The target is an anti-sigma factor antagonist from the Bacteroidota/Chlorobiota group.

Target sequence: MEINTVRTDDSVELKLEGRLDITFQESLEEAITAAFDENPKKIIVNCEGLTFISSAGLRVFMKAHKLSASTGVELYIAKLNETTKKIFDITGYLAIFNLID

Starting antibody Fv: VH: DVQLQESGPSLVKPSQTLSLTCSVTGDSDMLNGWSWIRKFPGNRLEYMGYVNQFGKTGYNPSLKSRISITRDTSKNQYYLDLNSVTTEDTATYYCANFFGDYWGQGTLVTVSA VL: DIVLTQSPATLSVTPGNSVSLSCRASQSIGEFLHWYQQKSHESPRLLIKAGFELNSGIPSRFSGSGSGTDFTLSINSVETEDFGMYFCQQPQTRPFTFGGGTKLEIK

Structure prediction before any mutation:
């Protein structure tokens, strides 16, 4: 899995490519933590290239949600595919995240 | 690091409610939700339903009028209630995390007069 | 409901040989299929996660393939500990469903 970071004045976009499994969990957690440490107005996690997510990977998204709540930085999840969106639906993550296309 | 264990009665009479508990030890934040699955005599598995980490449930429609899955997060316990049981509910009952990487050992429940 | 049909119902094999187990879905489920092993008196063990990923601790002689409606679990060079029941499961579309199982037994 690769993470490509795109920055603007107000936002940090993390573009995910591949599978988010236990072997990649730490890399995503580090990237999200670094993005929050920049204190942007918003962070976008672009999941267009995300093909699989494990329970370990969902934990990283929950950590990001908690960071968003504590810091006030807006967090958006972009471009979930049908399969990944169903995982977010049944785990309840659709109800807590701001989804965009 | 995470262990699941089912507990409850091994024998239930027809028309009663079957009540089972799943106790979780270890890092419960890893689980993302909890499922009940049963295995009938003859090796048929049926997914009964789940409760996710936010308390929302999803039930197998074949059981929807009879099933309730609830949780007590302060005890790390998750519950199955199956009302109005018949002998066709005789099965081994398992709890598992949502993604299926952790399972309890299973508990055999016999429904018999 | 999505019906998963596993074949054969029983597969006899001599250890060291390779086998393939079939799971067919009644409608497309993309690539999102799990494979479980269950030995006598044990709980199901997740072998293959959706997208063909081996679960942690599963030997590389196990592999999954297929998409849409036709899926295969392959076991290269079957070992004696591999005998038991194998189930496929789709966790994508509610209600989640299991296949009827394939029994892998010694020839």
């Amino acid at each position: 899995m690769e993470i490509n970071t795109v920055r603007t004045d107000d936002s940090v976009e993390l573009k995910l490519e591949g599978r988010l499994d236990i072997t990649f969990q730490e890399s995503l957690e580090e990237a999200i933590t670094a993005a929050f440490d920049e204190n942007p107005k918003k962070i976008i996690v672009n999941c267009e290239g995300l093909t699989f997510i494990s329970s370990a990977g969902l934990r990283v998204f929950m950590k990001a949600h908690k960071l968003s709540a504590s810091t006030g930085v807006e967090l958006y999840i972009a471009k979930l595919n049908e399969t990944t969106k169903k995982i977010f639906d049944i785990t309840g993550y659709l109800a807590i995240f701001n989804l965009i296309d | 690091d995470v262990q699941l264990q089912e507990s409850g009665p091994s024998l239930v009479k027809p028309s009663q409610t079957l009540s089972l508990t799943c106790s979780v030890t270890g890092d419960s934040d890893m689980l993302n939700g909890w499922s009940w699955i049963r295995k009938f005599p003859g090796n048929r598995l049926e997914y009964m339903g789940y409760v996710n980490q936010f308390g929302k449930t999803g039930y197998n429609p074949s059981l929807k009028s009879r099933i309730s899955i609830t949780r007590d997060t302060s005890k790390n316990q998750y519950y199955l209630d199956l009302n109005s049981v018949t002998t066709e509910d005789t099965a081994t009952y398992y709890c598992a995390n949502f993604f299926g990487d952790y399972w309890g050992q299973g508990t055999l429940v016999t429904v018999s007069a | 409901d999505i019906v998963l049909t596993q074949s054969p119902a029983t597969l006899s094999v001599t250890p060291g040989n390779s086998v393939s187990l079939s799971c067919r879905a009644s409608q497309s489920i993309g690539e999102f299929l799990h494979w479980y092993q269950q030995k006598s008196h044990e709980s199901p063990r997740l072998l293959i996660k959706a997208g063909f990923e081996l679960n942690s601790g599963i030997p590389s002689r196990f592999s999954g393939s297929g998409s849409g409606t036709d899926f295969t679990l392959s076991i290269n060079s079957v070992e004696t500990e591999d005998f038991g029941m194998y189930f496929c499961q789709q966790p994508q579309t509610r209600p989640f469903t299991f296949g009827g199982g394939t029994k892998l037994e010694i020839k």

Nothing here is measured in an assay: the structures and all effects on binding are a model's predictions.

The first candidate combines H:Y50E, L:F32G and L:A50S (H: and L: mark the binder's heavy and light chains, target residues have no prefix, and numbering is sequential along each chain). H:Y50 in CDR-H2 rests against I90, and L:F32 in CDR-L1 covers F52, T83 and I87. L:A50 in CDR-L2 touches F52, and its backbone hydrogen-bonds to R19.

Predicted affinity is about unchanged, so the start remains the working design. H:E50 still reaches I90 and L:S50 still touches F52, but L:G32 loses contact. Backbone bonds to R19 disappear, while the salt bridge to D89 passes from L:R94 to H:K56. New contacts, including L:F52 against R19, may offset the losses.

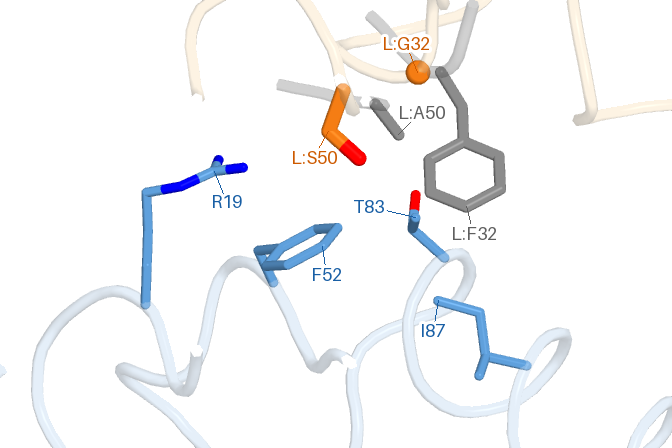
L:F32G and L:A50S near R19, F52, T83 and I87, with old side chains gray, new ones orange and target residues blue. Dashes in these pictures mark polar contacts in a single prediction; only those that persist from model to model count as bonds in the text.

Next come H:N32S, H:Y50G and L:P91L. H:N32 in CDR-H1 contacts S55 and L58 and hydrogen-bonds to Y93, H:Y50 meets I90, and L:P91 in CDR-L3 only grazes I90.

Computationally, this candidate binds comparably to the working design and is not kept. H:S32 just brushes T91 and Y93, H:G50 makes no lasting contact, and L:L91 stays marginal. L:R94 again loses D89, while K86 gains contacts from L:F32 and L:Q92. Neither H:N32 nor H:Y50 looks indispensable here.

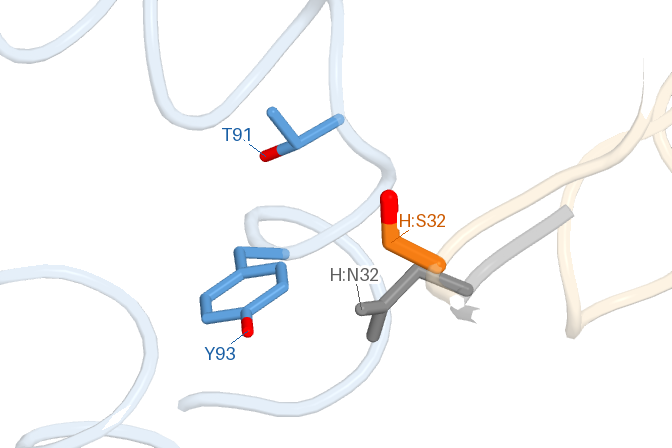
H:N32S near T91 and Y93, with the old binder superimposed on the new pose.

Now take H:N32A, L:F32W and L:G51A. H:N32 lies by S55, L58 and Y93, L:F32 covers F52, T83 and I87, and the L:G51 backbone hydrogen-bonds to R19.

The set seems not to matter for predicted binding, and the working design stands. H:A32 touches T91, L:W32 covers the same patch as phenylalanine, and L:A51 loses R19. H:K56 pairs with D89 and L:F52 meets R19, so gains and losses may cancel.

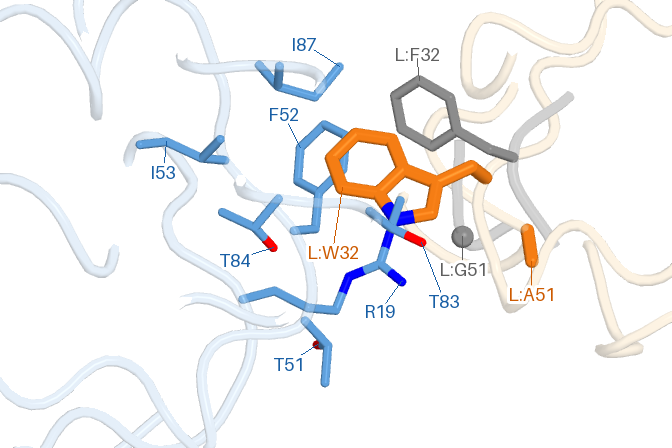
L:F32W and L:G51A, with target residues including R19, F52, T83 and I87.

Another candidate carries L:F32I, L:G51L and L:F96M. These replace the ring over F52, T83 and I87, the glycine bonded to R19, and a CDR-L3 ring against I90.

Predicted affinity falls, and the mutations are dropped. The model cannot place this binder reliably, so there are no new contacts to interpret. Removing aromatic surface while crowding a glycine site could be responsible, but the mutations cannot be separated.

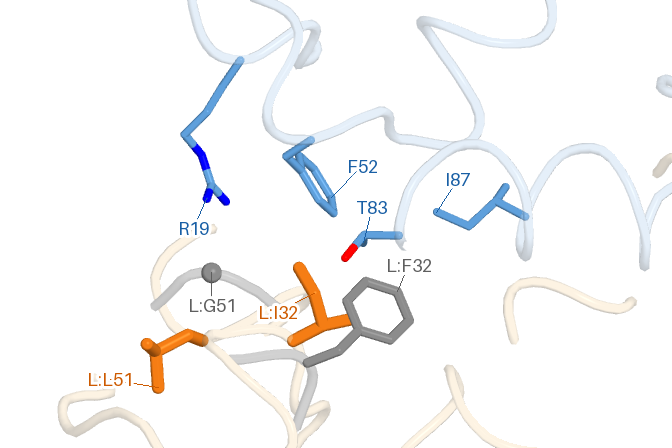
L:F32I and L:G51L with R19, F52, T83 and I87.

H:F54V is tested alone. The CDR-H2 phenylalanine lies against M62, G92, Y93 and I96.

The mutant is computed to bind more favorably and becomes the working design. H:V54 touches A95 and I96, a smaller footprint, so added contact is not the explanation. Perhaps a compact side chain lets the loop settle more comfortably against this edge of the target.

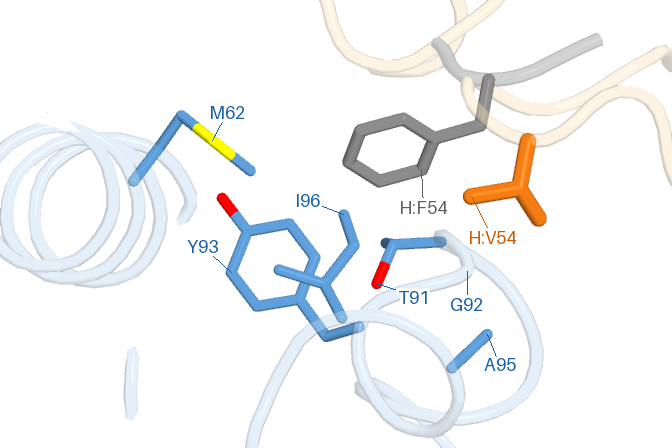
H:F54V among M62, T91, G92, Y93, A95 and I96.

On that background come H:Q53A, H:V54I and H:F99L. H:Q53 hydrogen-bonds to the T91 backbone, H:V54 touches A95 and I96, and H:F99 in CDR-H3 spans S55, L58 and T91.

Together they seem to hurt modelled binding and are discarded. H:A53 bonds to T91 backbone to backbone and touches Y93, H:I54 meets G92 and I96, and H:L99 contacts S54, S55 and L58 but not T91. L:F32 also loses F52. Leucine may bridge the two helices less well than the ring, though nothing isolates that effect.

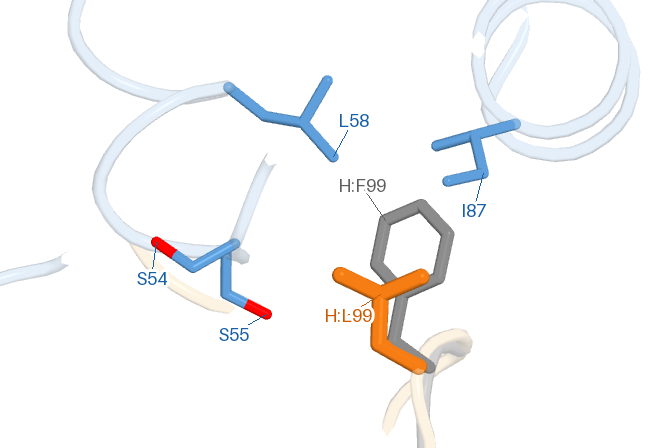
H:F99L near S54, S55, L58 and I87, with the old binder superimposed on the new pose.

The next combination is H:M30F, H:Q53L and L:F32W. H:M30 in CDR-H1 leans on R59, H:Q53 bonds to the T91 backbone, and L:F32 covers F52, T83 and I87.

Predicted affinity improves, and all three mutations enter the working design. H:L53 makes a backbone-to-backbone bond with T91 and nestles against T91, G92, Y93 and I96, while H:V54 gives up I96. H:F30 has no steady contact, and L:W32 keeps the same partners. Leucine filling a largely nonpolar patch is the most plausible contributor, but it is not tested alone.

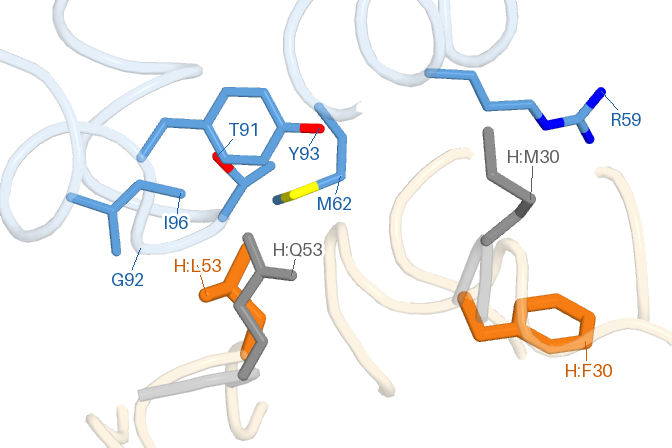
H:Q53L and H:M30F with R59, M62, T91, G92, Y93 and I96.

H:N32L, H:N52I and H:L53M follow. H:N32 now touches T91. H:N52 hydrogen-bonds to the I90 backbone beside T91 and G92, and H:L53 holds the patch from T91 to I96.

Computationally, this candidate binds less well and is set aside. H:L32 touches Y93, H:I52 keeps only T91, and H:M53 turns to M62, losing the T91 backbone bond. H:V54 also leaves A95. Isoleucine has no polar side chain to offer the I90 backbone, so CDR-H2 probably loses some of its anchoring.

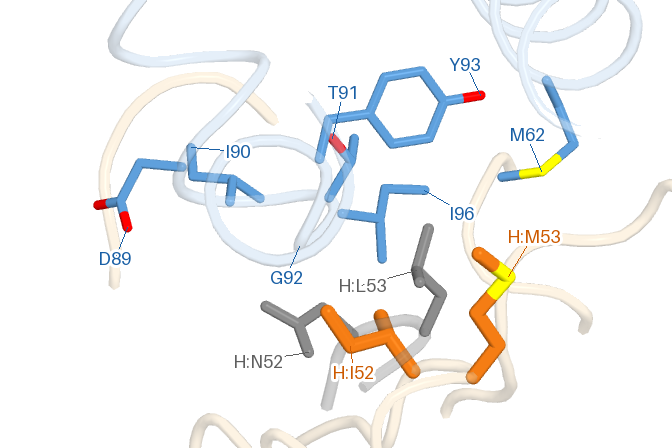
H:L53M and H:N52I, with target residues including M62, I90, T91, Y93 and I96.

Then come H:D29Q, H:V54M and L:E53Y. H:D29 in CDR-H1 has no steady partner, H:V54 touches A95, and L:E53 in CDR-L2 skims D21 and I22.

The combination appears to weaken predicted binding and is not adopted. Yet H:Q29 grazes R59, H:M54 reaches G92, A95 and I96, and L:Y53 hydrogen-bonds to R19 while lying against R19, D21 and F52. These richer contacts do not explain the result, although it fits a preference for a small residue at H:54.

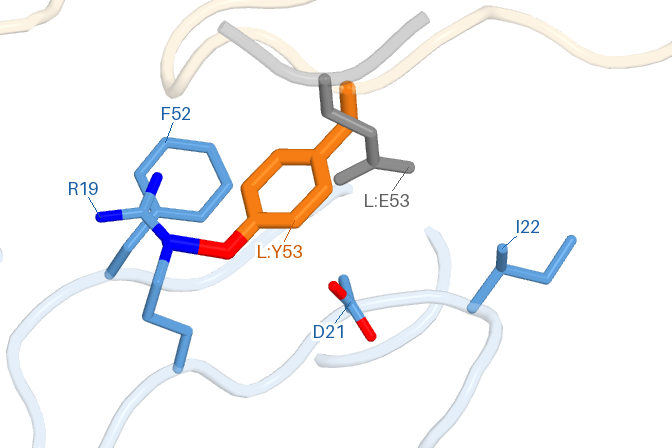
L:E53Y beside R19, D21, I22 and F52.

Consider H:G33L, H:D101E and L:Q92E. Neither H:G33 in CDR-H1 nor H:D101 in CDR-H3 holds a steady contact, and L:Q92 in CDR-L3 only brushes K86.

Predicted affinity rises, making this the working design. H:L33 sits against I90 and T91, H:E101 hydrogen-bonds to S55 and forms a salt bridge with R59, and L:E92 pairs with K86. H:L31 also gains L58 and R59. Each mutation suits its surroundings: leucine adds nonpolar surface, glutamate reaches farther than aspartate, and a new negative charge faces a lysine. Their individual shares are unknown.

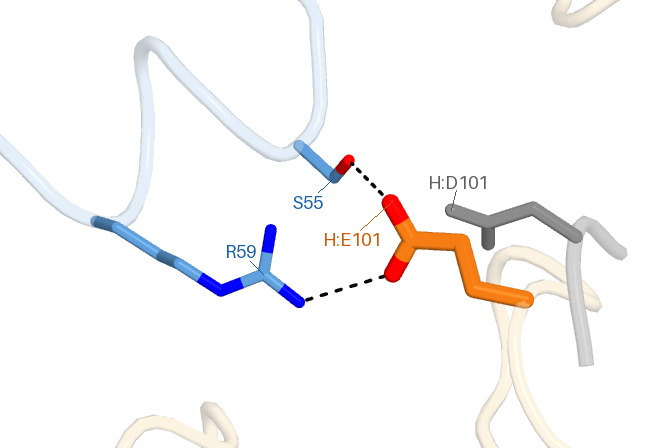
H:D101E with S55 and R59.

The following candidate has H:V54I, L:P91K and L:R94Y. H:V54 touches A95, L:P91 has no steady contact, and L:R94 in CDR-L3 forms a salt bridge with D89.

It is computed to bind less favorably, so the working design stays. H:I54 still touches A95, but neither L:K91 nor L:Y94 engages the target. H:L31 loses L58 and R59, and L:G51 loses R19. The missing D89 bridge may contribute, though earlier candidates lost that L:R94 contact without a net cost, and the wider loosening could matter as much.

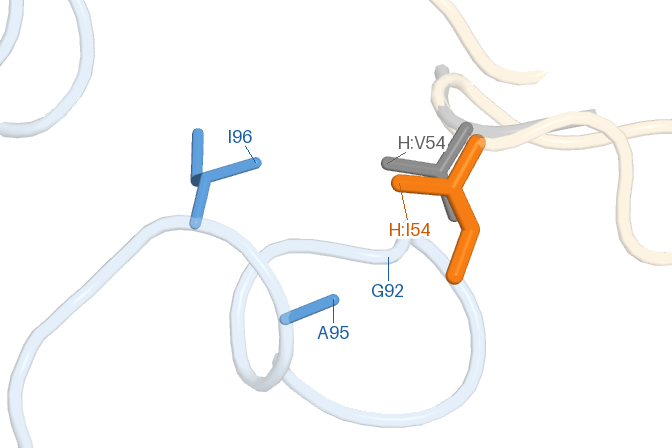
H:V54I near G92, A95 and I96.

L:E53I is a single mutation. In the current working design, the glutamate lies against I22 and hydrogen-bonds to its backbone.

The change seems to hurt predicted binding and is rejected. L:I53 contacts D21 and F52 instead. It likely gives up a useful hydrogen bond while putting a nonpolar group beside a charged aspartate. The earlier tyrosine also sat against D21 rather than I22.

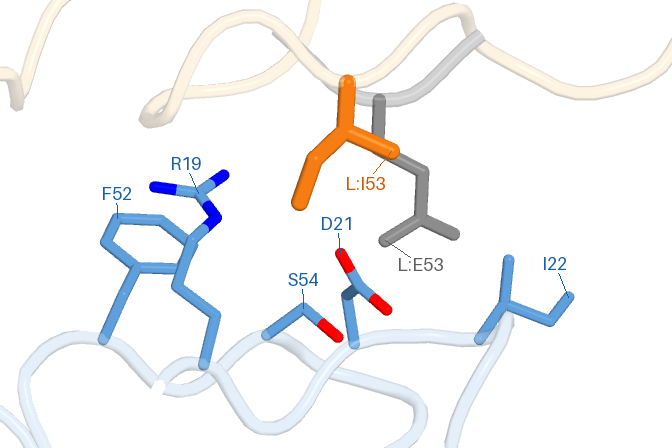
L:E53I with R19, D21, I22, F52 and S54.

Next are H:Y50V, H:N52F and L:R94M. H:Y50 rests on I90, H:N52 bonds to the I90 backbone and touches T91, and L:R94 pairs with D89.

Predicted affinity drops sharply, and nothing is carried forward. H:V50 and L:M94 make no steady contact, while H:F52 lies on I90 and T91 without the hydrogen bond. H:L33 loses I90, and H:L53 loses both I96 and its T91 bond. Since H:Y50 has been replaced before at no net cost, suspicion falls more on a bulky ring displacing CDR-H2, perhaps compounded by the lost salt bridge.

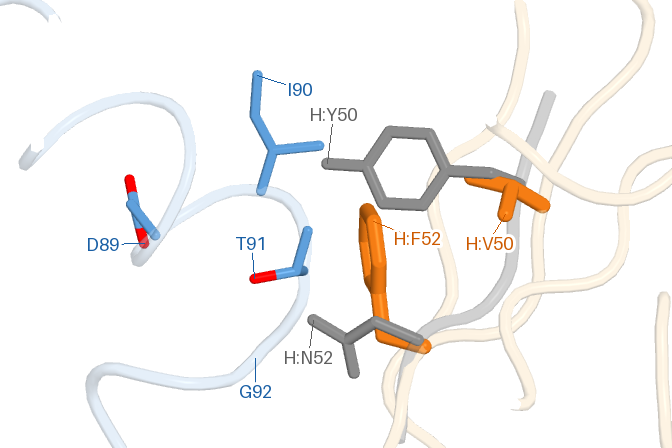
H:N52F and H:Y50V beside D89, I90, T91 and G92.

L:F96W, also tested alone, enlarges the CDR-L3 ring that meets I90.

Computationally, the mutant binds less well than the working design and is dropped. L:W96 still touches I90, but H:L31 loses L58 and R59. The larger ring may nudge the binder's seating enough to open contacts on the other chain.

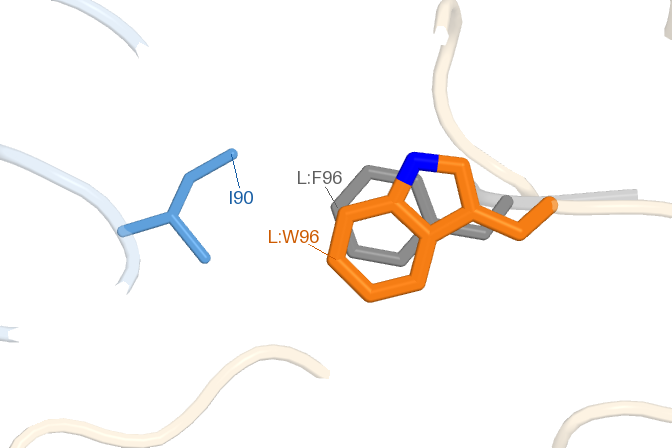
L:F96W against I90.

Another set is H:F30L, L:W32Y and L:A50L. H:F30 grazes R59, L:W32 covers F52, T83 and I87, and L:A50 touches F52.

These appear to reduce modelled binding and are not retained. H:L30 has no steady contact, L:Y32 and L:L50 keep their predecessors' partners, and H:L53 loses I96. The local contacts offer little explanation, though leucine may crowd F52.

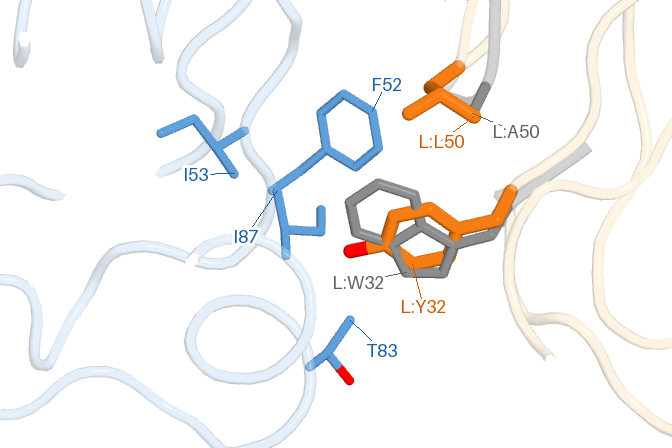
L:W32Y and L:A50L with F52, I53, T83 and I87.

The best design overall therefore carries H:M30F, H:G33L, H:Q53L, H:F54V, H:D101E, L:F32W and L:Q92E. It is predicted to bind far better than the start, with moderate confidence in the modelled interface.

Final sequence: VH: DVQLQESGPSLVKPSQTLSLTCSVTGDSDFLNLWSWIRKFPGNRLEYMGYVNLVGKTGYNPSLKSRISITRDTSKNQYYLDLNSVTTEDTATYYCANFFGEYWGQGTLVTVSA VL: DIVLTQSPATLSVTPGNSVSLSCRASQSIGEWLHWYQQKSHESPRLLIKAGFELNSGIPSRFSGSGSGTDFTLSINSVETEDFGMYFCQQPETRPFTFGGGTKLEIK

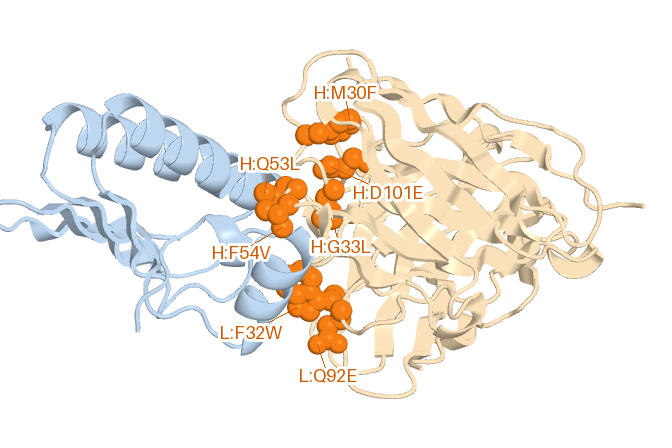
The final complex, with the target pale blue, the binder pale orange and side chains that differ from the start as orange spheres.

The predictions favor a binder that grips the target from I90 to I96 with well-fitted nonpolar side chains and hydrogen bonds to the backbone. H:L33, H:Y50, H:F98 and L:F96 surround I90, and H:N52 bonds to its backbone. H:L53 bonds to T91 and fills the patch by Y93 and I96, with compact H:V54 next to A95. On either side, H:L31 and H:F99 cover L58, and L:W32 covers F52, T83 and I87, although the evidence that this last position needs a ring is mixed.

Around that core, the predictions favor complementary charges: H:E101 for R59, L:E92 for K86, L:E31 for R19 and L:R94 for D89. They also favor L:E53 bonding to the I22 backbone.

The clearest things to avoid, from single mutations, are phenylalanine at H:54, tryptophan at L:96 and isoleucine at L:53. Combined mutations also argue against hydrophobic replacements for H:N52 and against removing the charge at L:94. On this target, extra bulk or contact area alone is a poor guide to predicted affinity.